Side-chain changes in a minibinder designed against flavodoxin

The target is flavodoxin from Bacteroidota: MKKTGLFYSFNTHKTAQVAQKIKELWEGDIDEINVEKASDDQLMAYDNYIMGVPTWFDGELPNYWDELVPALEDMNFKGKTFAIFGNGDQKGYPENFGDGVGIMAEIVEKQGGKVIGYTEADDYEFESSRALRDGKFVGLLLDFENQARKNNSRIKNWVKQIANQMVS

The starting minibinder is: QLSAEEYASEIIARIEAKHGKPLEEKDVALIREMVEALMNGKSAEYKELLAKLPEPYASSFKDVAQQVMD

The predicted pose of the binder on its target:
């Protein structure tokens, strides 16, 4: 059986809430990994990855992901799939909407990983995003500040989508 | 939705717990201003305020705020 890992910070509010909803909807086995305590062995242990990657206000990765980047850049992710979600504030930070999702997608792809779970960008209002490729987001962007009522349906649809796309 | 005061209070509590002692009043005031600046998109003001917060609290603030405000 292929192994799926759900990587996020257990000490967050919004990101952890999304991760818990994903776990509730997930029909197979899934391991939760606290990225703030993740070892190199844990980062390599899975076939399918679901990553919670919020954006720090100016379009930066949060420190707990940024600290892992040197290790990630030394890993080989060939044959592994990555589905990335992240919170953003499209009105408060319209030039950096969901940038963390885009940054992480680039990192894992450079190391041979396959990014899945692209979503439509047409129901959002923002200026720019590093997560945007050819009119689609490379992952799931959620906005608790401006579109919170859409979160549950967006998560439910995305979980179905990525479950069909992951290696089994 | 949490207010700026609610976010700041949680951040202060976590920093105090991490270091095992209360913060000085000047540092508490800086943290409250920093949270307000972040919530209002005032990145330059935030960075100027952060530079006034002494270590180890400046480093702790960024780590804790990234948890609490997310």
């Amino acid at each position: 059986m292929k192994k799926t890992g759900l990587f996020y910070s257990f000490n967050t509010h919004k990101t952890a809430q999304v991760a818990q909803k994903i776990k509730e909807l997930w029909e197979g086995d899934i391991d939760e990994i606290n990225v703030e305590k993740a070892s190199d062995d844990q980062l390599m242990a899975y076939d399918n990855y679901i990553m919670g990657v919020p954006t720090w206000f100016d379009g930066e990765l949060p420190n707990y992901w940024d600290e892992l980047v040197p290790a990630l850049e030394d890993m080989n992710f060939k044959g592994k799939t990555f589905a990335i979600f992240g919170n953003g504030d499209q009105k408060g930070y319209p030039e950096n909407f969901g940038d963390g999702v885009g940054i992480m997608a680039e990192i894992v792809e450079k190391q041979g990983g396959k990014v899945i779970g692209y979503t439509e960008a047409d129901d959002y209002e923002f200026e720019s995003s590093r997560a945007l490729r050819d009119g689609k987001f490379v992952g799931l962007l959620l906005d608790f500040e401006n579109q919170a009522r859409k979160n549950n349906s967006r998560i439910k649809n995305w979980v179905k989508q990525i479950a069909n796309q992951m290696v089994s | 939705q949490l207010s700026a005061e609610e976010y700041a209070s949680e951040i202060i509590a976590r920093i105090e717990a991490k270091h095992g002692k209360p913060l000085e009043e000047k540092d508490v005031a800086l943290i409250r201003e920093m949270v307000e600046a972040l919530m209002n998109g005032k990145s330059a003001e935030y960075k100027e305020l952060l530079a006034k917060l002494p270590e180890p609290y400046a480093s702790s603030f960024k780590d804790v705020a990234q948890q609490v405000m997310d």

All structures and outcomes described here are model predictions, not experimental results.

The first trial applies p.Lys47Arg + p.Asp63Gln to the starting design, the initial baseline. Binder Lys47 forms a salt bridge with target Asp58, and binder Asp63 hydrogen-bonds to target Asn63 near target Glu67. Set against the baseline, predicted binding is indistinguishable, so neither mutation is kept. Arginine preserves the bridge, while glutamine sheds both a hydrogen bond and a charge repulsion, effects that may cancel.

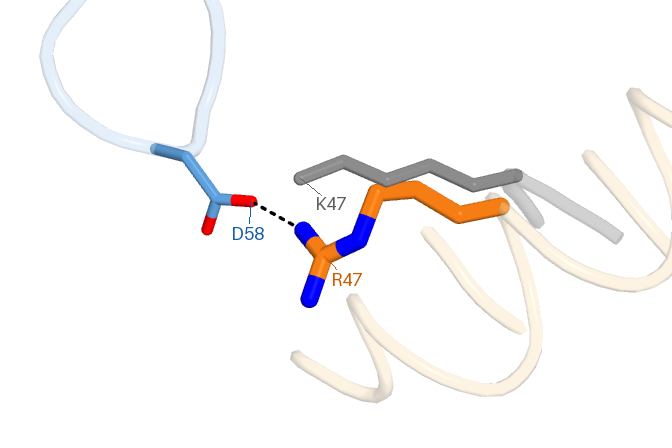
Mutation p.Lys47Arg beside target Asp58, with the old side chain gray, the new one orange and the target blue. Dashes in these pictures mark polar contacts in a single prediction; only those that persist from model to model count as bonds in the text.

Trial 2 tests p.Gln1Lys + p.Leu38Glu + p.Gln66Arg. Binder Gln1 grazes the target, Leu38 lies against target Trp56 and Phe57, and Gln66 against target Trp56, Pro62 and Asn63. In short, much worse binding is predicted. No reliable complex emerges, possibly because charges are costly to bury against aromatic rings.

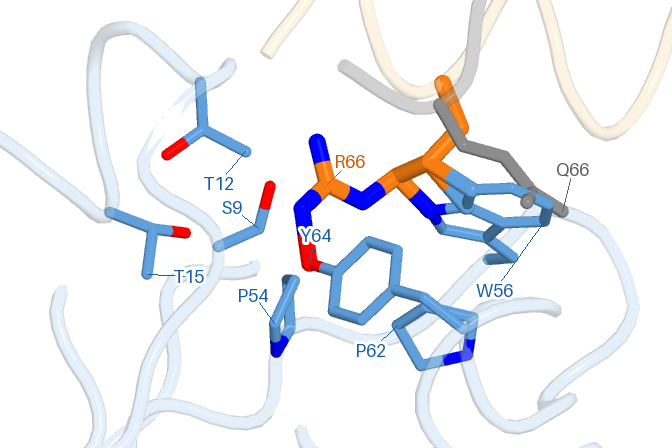
Mutation p.Gln66Arg near target Trp56, Pro62 and Tyr64.

In trial 3, p.Arg14Leu + p.Leu38Met + p.Tyr46Lys replaces that leucine, an arginine bonded to the backbone of target Asn11, and a tyrosine brushing target Trp56. With these mutations, the complex is expected to be far less stable. The binder cannot be placed reliably, leaving the cause unresolved.

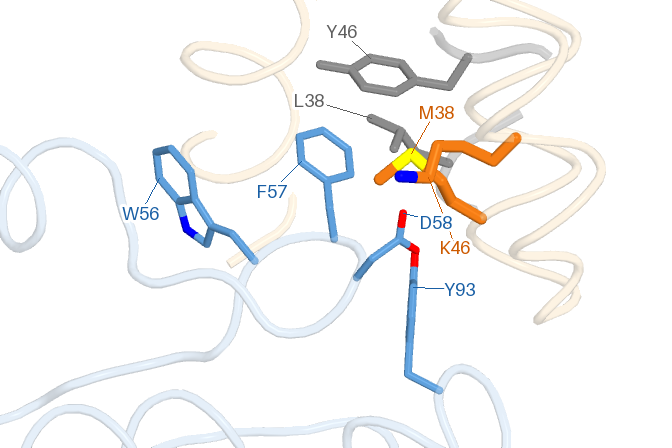
Mutations p.Leu38Met + p.Tyr46Lys near target Trp56 and Phe57.

Trial 4, p.Glu10Gln + p.Leu38Val + p.Val68Thr, varies the leucine again, along with a glutamate bonded to target His13 and a valine grazing it. The combination appears neutral for predicted binding and is set aside. Binder Gln10 loses the bond, but Val38 retains the leucine's aromatic contacts, suggesting that a smaller aliphatic group suffices.

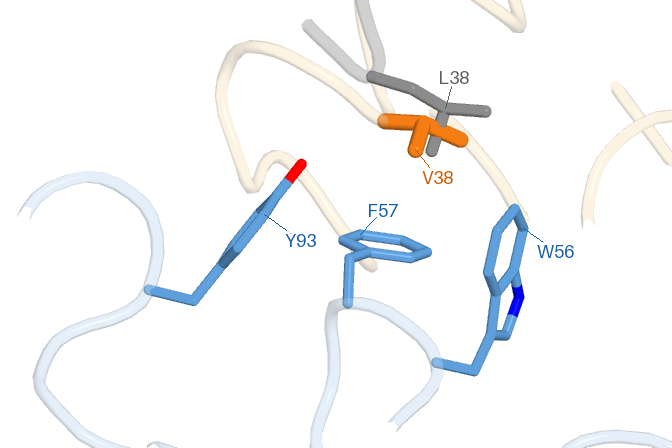
Mutation p.Leu38Val near target Trp56, Phe57 and Tyr93.

Trial 5 introduces p.Gln66Val + p.Val68Tyr, replacing the glutamine that bonds to the backbone of target Asn63 and the valine beside target His13. The prediction flags a large affinity loss. With no dependable pose, the lost bonding group and the added bulk both remain possible causes.

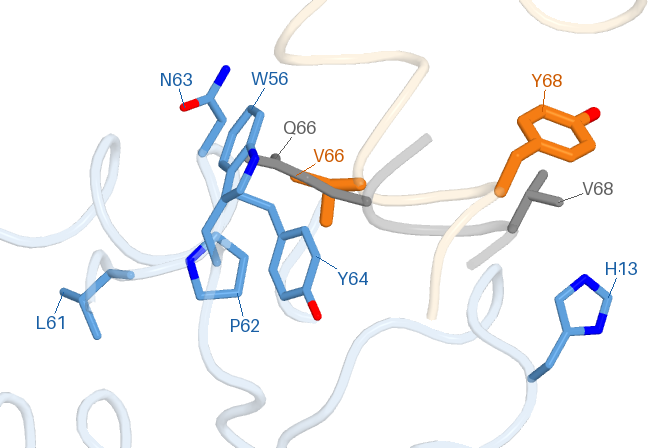
Mutations p.Gln66Val + p.Val68Tyr near target His13, Trp56 and Asn63.

In trial 6, p.Gln67Asp replaces a residue that touches target Asn11 and hydrogen-bonds to target Glu36. Computed affinity hardly moves, and the baseline stands. Aspartate keeps the first contact but faces the glutamate with a like charge, so the original bond probably contributes little.

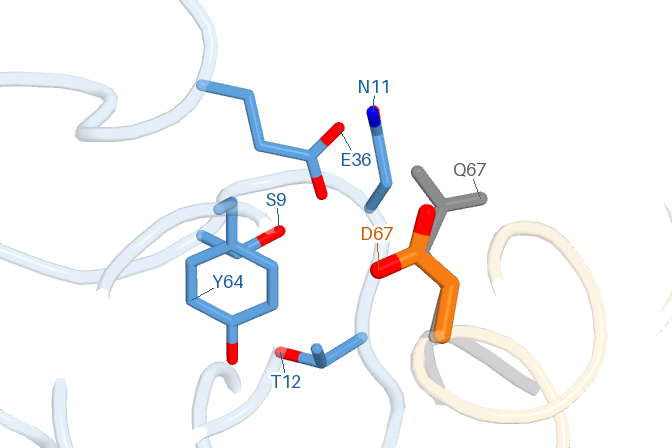
Mutation p.Gln67Asp near target Asn11 and Glu36.

Trial 7 tests p.Tyr46Arg alone, at the edge of target Trp56. Compared with the baseline, predicted binding is inferior, and the pose is uncertain. So slight an original contact explains little, although the tyrosine may support the binder's own fold.

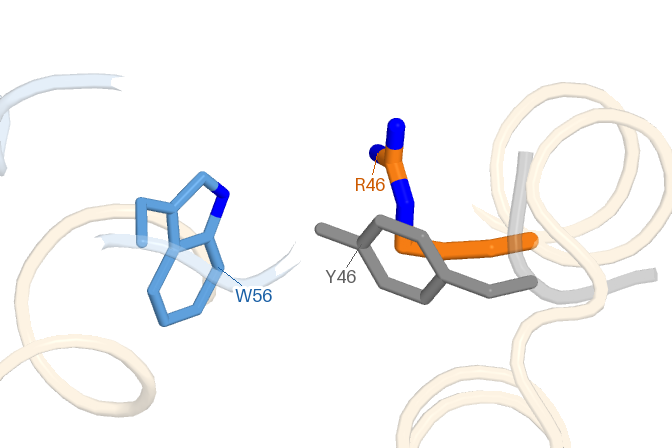
Mutation p.Tyr46Arg beside target Trp56.

Trial 8, p.Leu2Met, alters a loop residue with no steady target contact. Put briefly, better binding is predicted, and the variant becomes the baseline. Methionine only skims target His13, which scarcely accounts for the gain.

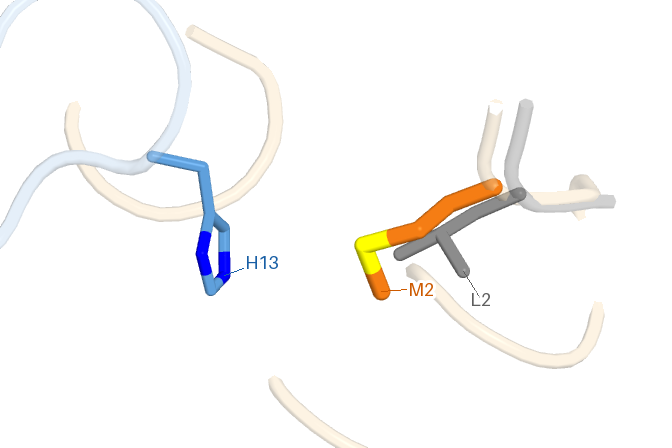
Mutation p.Leu2Met beside target His13.

Trial 9 combines p.Leu38Val + p.Asp63Leu + p.Gln66Leu, changing the leucine on the target's aromatic pair and two hydrogen-bond partners of target Asn63. If the binder acquires these, the modelled complex is less stable. Binder Val38 and Leu66 preserve the packing, but both hydrogen bonds disappear. Their loss is the likelier cause, since the valine is tolerated in trial 4.

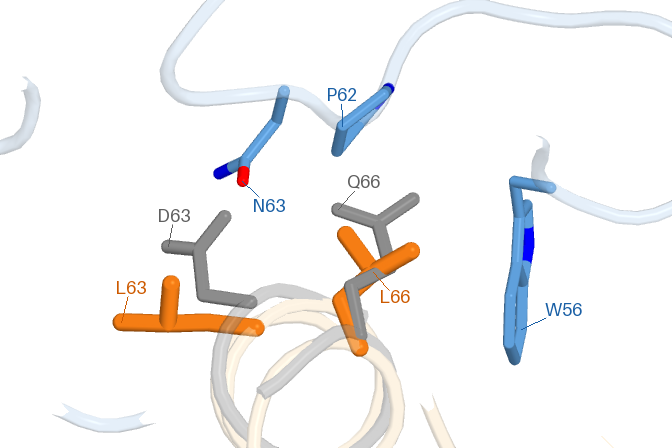
Mutations p.Asp63Leu + p.Gln66Leu near target Trp56, Pro62 and Asn63.

Trial 10 tests p.Gln67Asn + p.Asp70Leu. Binder Gln67 contacts target Asn11 and Glu36, while the terminal Asp70 rests on target Thr12 and Pro54 and bonds to target Thr15 and Asn87. The pair appears to boost predicted binding greatly and joins the baseline. Binder Asn67 adds a backbone bond to target His13, and Leu70 meets target Pro54 and Trp56 while bonding through its backbone to target Lys14 and Thr15. Leucine plausibly covers these rings without the cost of stripping water from a charged side chain, though neither mutation is isolated.

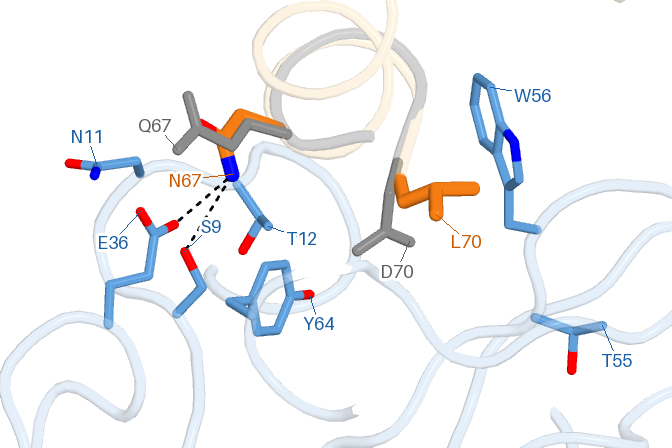
Mutations p.Gln67Asn + p.Asp70Leu near target Asn11, Glu36 and Trp56.

In trial 11, p.Gly41Lys + p.Gln66Asn + p.Leu70Met changes a loop glycine grazing target Gly92 and Tyr93, and two residues lying on target Trp56. A large affinity loss is flagged in the prediction. Lysine gains a salt bridge to target Asp89 and methionine packs more widely, but the shorter asparagine misses the backbone of target Asn63. That loss, or strain in a loop deprived of glycine, may outweigh the gains.

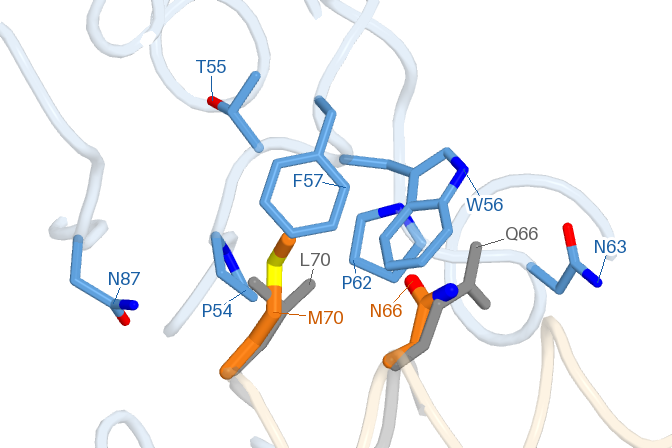
Mutations p.Gln66Asn + p.Leu70Met near target Pro54, Trp56 and Asn63.

Trial 12 applies p.Arg14Ser + p.Ser43Lys + p.Val68Gln to residues that respectively bond to target Asn11, brush target Asp58 and rest on target His13. Predicted affinity moves downward. Lysine forms salt bridges with target Asp58 and Glu95, but serine loses the arginine's bond, and target His13 bonds to binder Gln68 while losing binder Glu10. These disruptions may dominate.

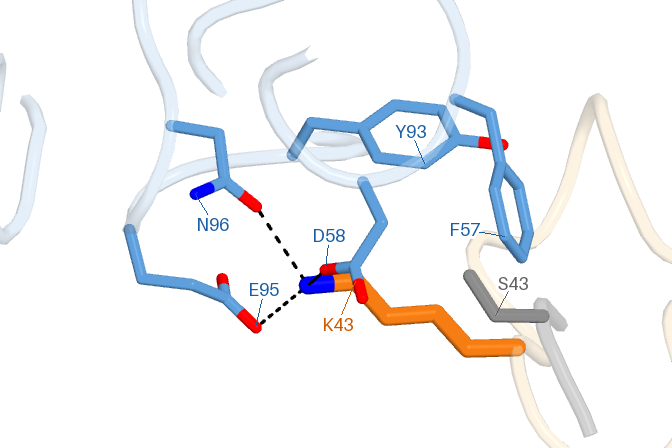
Mutation p.Ser43Lys near target Phe57, Asp58 and Glu95.

Trial 13, p.Lys26Glu, reverses a charge that makes no lasting target contact. Modelled binding is indistinguishable from that of the baseline, which is retained. Glutamate also stays clear of the target, probably explaining the indifference.

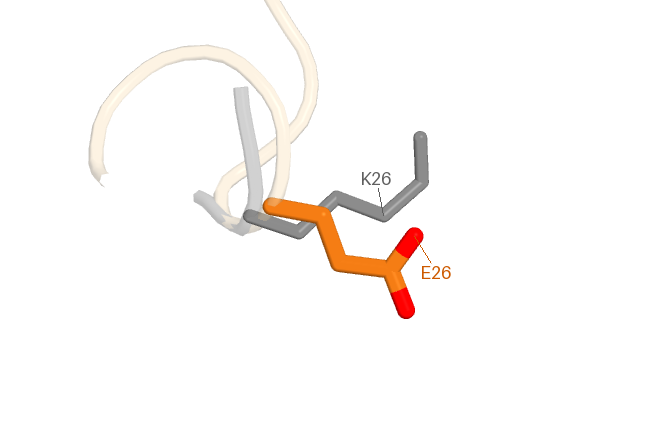
Mutation p.Lys26Glu, with no target residue close enough to draw.

Trial 14 tests p.Gln66Glu + p.Asn67Gln + p.Leu70Asp, at residues contacting target Asn63, Glu36 and Trp56, respectively. In brief, binding is expected to be far worse. Glutamate keeps the backbone bond, but aspartate returns to its polar partners and leaves target Trp56. Two added negative charges near that ring are a plausible burden.

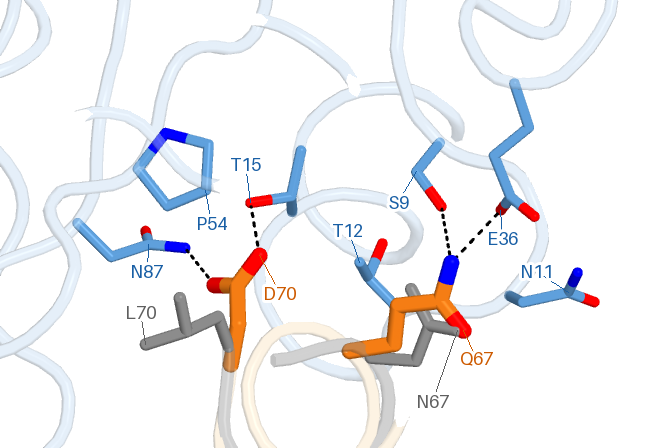
Mutations p.Asn67Gln + p.Leu70Asp near target Thr15, Glu36 and Pro54.

In trial 15, p.Met2Ala + p.Val68Ala + p.Leu70Phe trims two neighbours of target His13 and enlarges the residue on target Pro54 and Trp56. The complex is predicted to be about as stable as before, and the baseline stays. Phenylalanine additionally reaches target Thr55 and Phe57, perhaps offsetting reduced contact with the histidine.

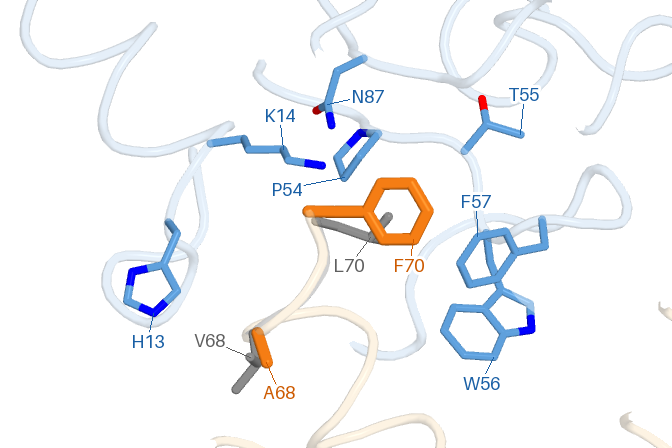
Mutations p.Val68Ala + p.Leu70Phe near target His13, Trp56 and Phe57.

Trial 16 introduces p.Leu38Phe + p.Asn67Gln + p.Met69Gln. The leucine lies on the target's aromatic pair, the asparagine bonds to target Glu36, and the methionine backbone bonds to target Lys14. The set appears to compromise predicted binding severely. No trustworthy pose remains, so crowding by phenylalanine or loss of the methionine's nonpolar bulk is only conjecture.

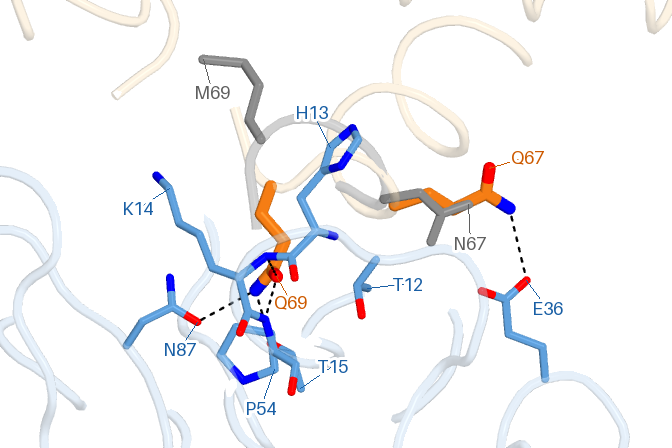
Mutations p.Asn67Gln + p.Met69Gln near target His13, Lys14 and Glu36.

Trial 17, p.Met39Lys + p.Ser43Lys + p.Asn67Gln, changes the same asparagine, a methionine grazing target Asp89 and a serine grazing target Asp58. The prediction flags an affinity gain, and all three mutations enter the baseline. Binder Lys39 remains peripheral and Gln67 keeps the bond to target Glu36. Binder Lys43 lies along target Phe57 and Tyr93, pairs with target Asp58 and bonds to target Asn96. Its hydrocarbon stem and charged tip seem suited to this patch, although trial 12 shows that they guarantee no gain.

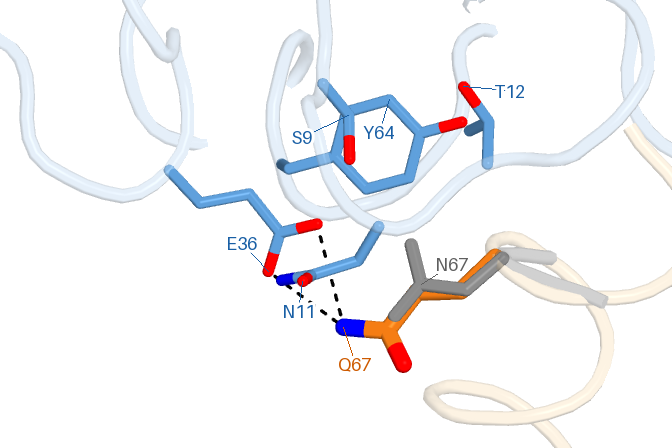
Mutation p.Asn67Gln near target Asn11, Glu36 and Tyr64.

Trial 18 tests p.Glu10Gln + p.Lys39Gln + p.Leu70Phe. The glutamate engages target His13, the lysine skims target Asp89, and the leucine sits against target Pro54, Trp56 and Pro62. Computed affinity moves sharply downward. Binder Gln10 keeps its hydrogen bond but not its packing, and Phe70 loses the backbone bonds, touching only target Trp56. Because phenylalanine is tolerated in trial 15, its fit probably depends on the surrounding residues.

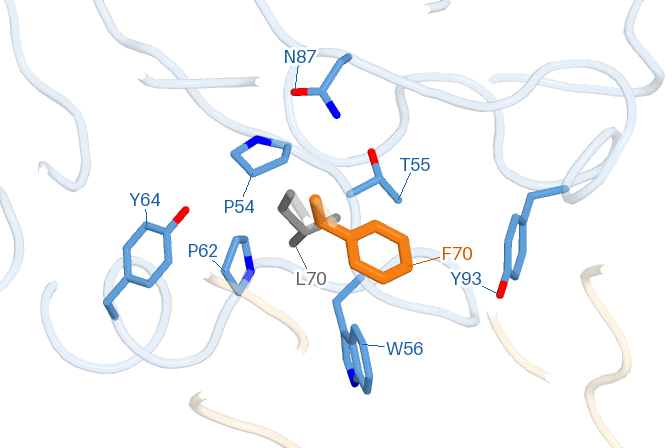
Mutation p.Leu70Phe near target Pro54, Trp56 and Pro62.

The best design is that of trial 17, predicted to bind far better than the start. With position 67 restored to glutamine, it carries p.Leu2Met + p.Met39Lys + p.Ser43Lys + p.Asp70Leu: QMSAEEYASEIIARIEAKHGKPLEEKDVALIREMVEALKNGKKAEYKELLAKLPEPYASSFKDVAQQVML

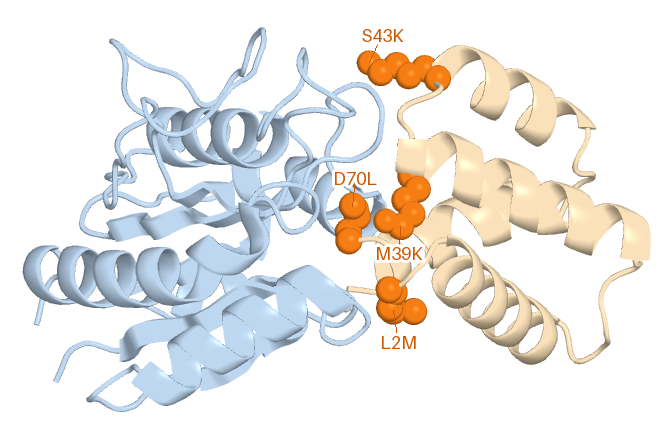
The final complex, with the target pale blue, the binder pale orange and side chains that differ from the start as orange spheres.

The predictions favor a binder that covers target Trp56 and Phe57 with moderately sized nonpolar groups and surrounds them with polar contacts. On the binder, this means leucine or valine at 38, glutamine at 66 to combine packing with a bond to the target backbone, and leucine at 70 with its backbone anchored to target Lys14 and Thr15. Lysine at 43 appears to suit the patch around target Asp58, in a design where binder Met2, Glu10 and Val68 still meet target His13 and binder Arg14 still holds target Asn11. Binder positions 26, 47 and 67 seem more permissive. The predictions disfavor a positive charge in place of binder Tyr46 and, on the weaker evidence of combined mutations, charged or aromatic residues at 38, replacement of Gln66, and aspartate at 70.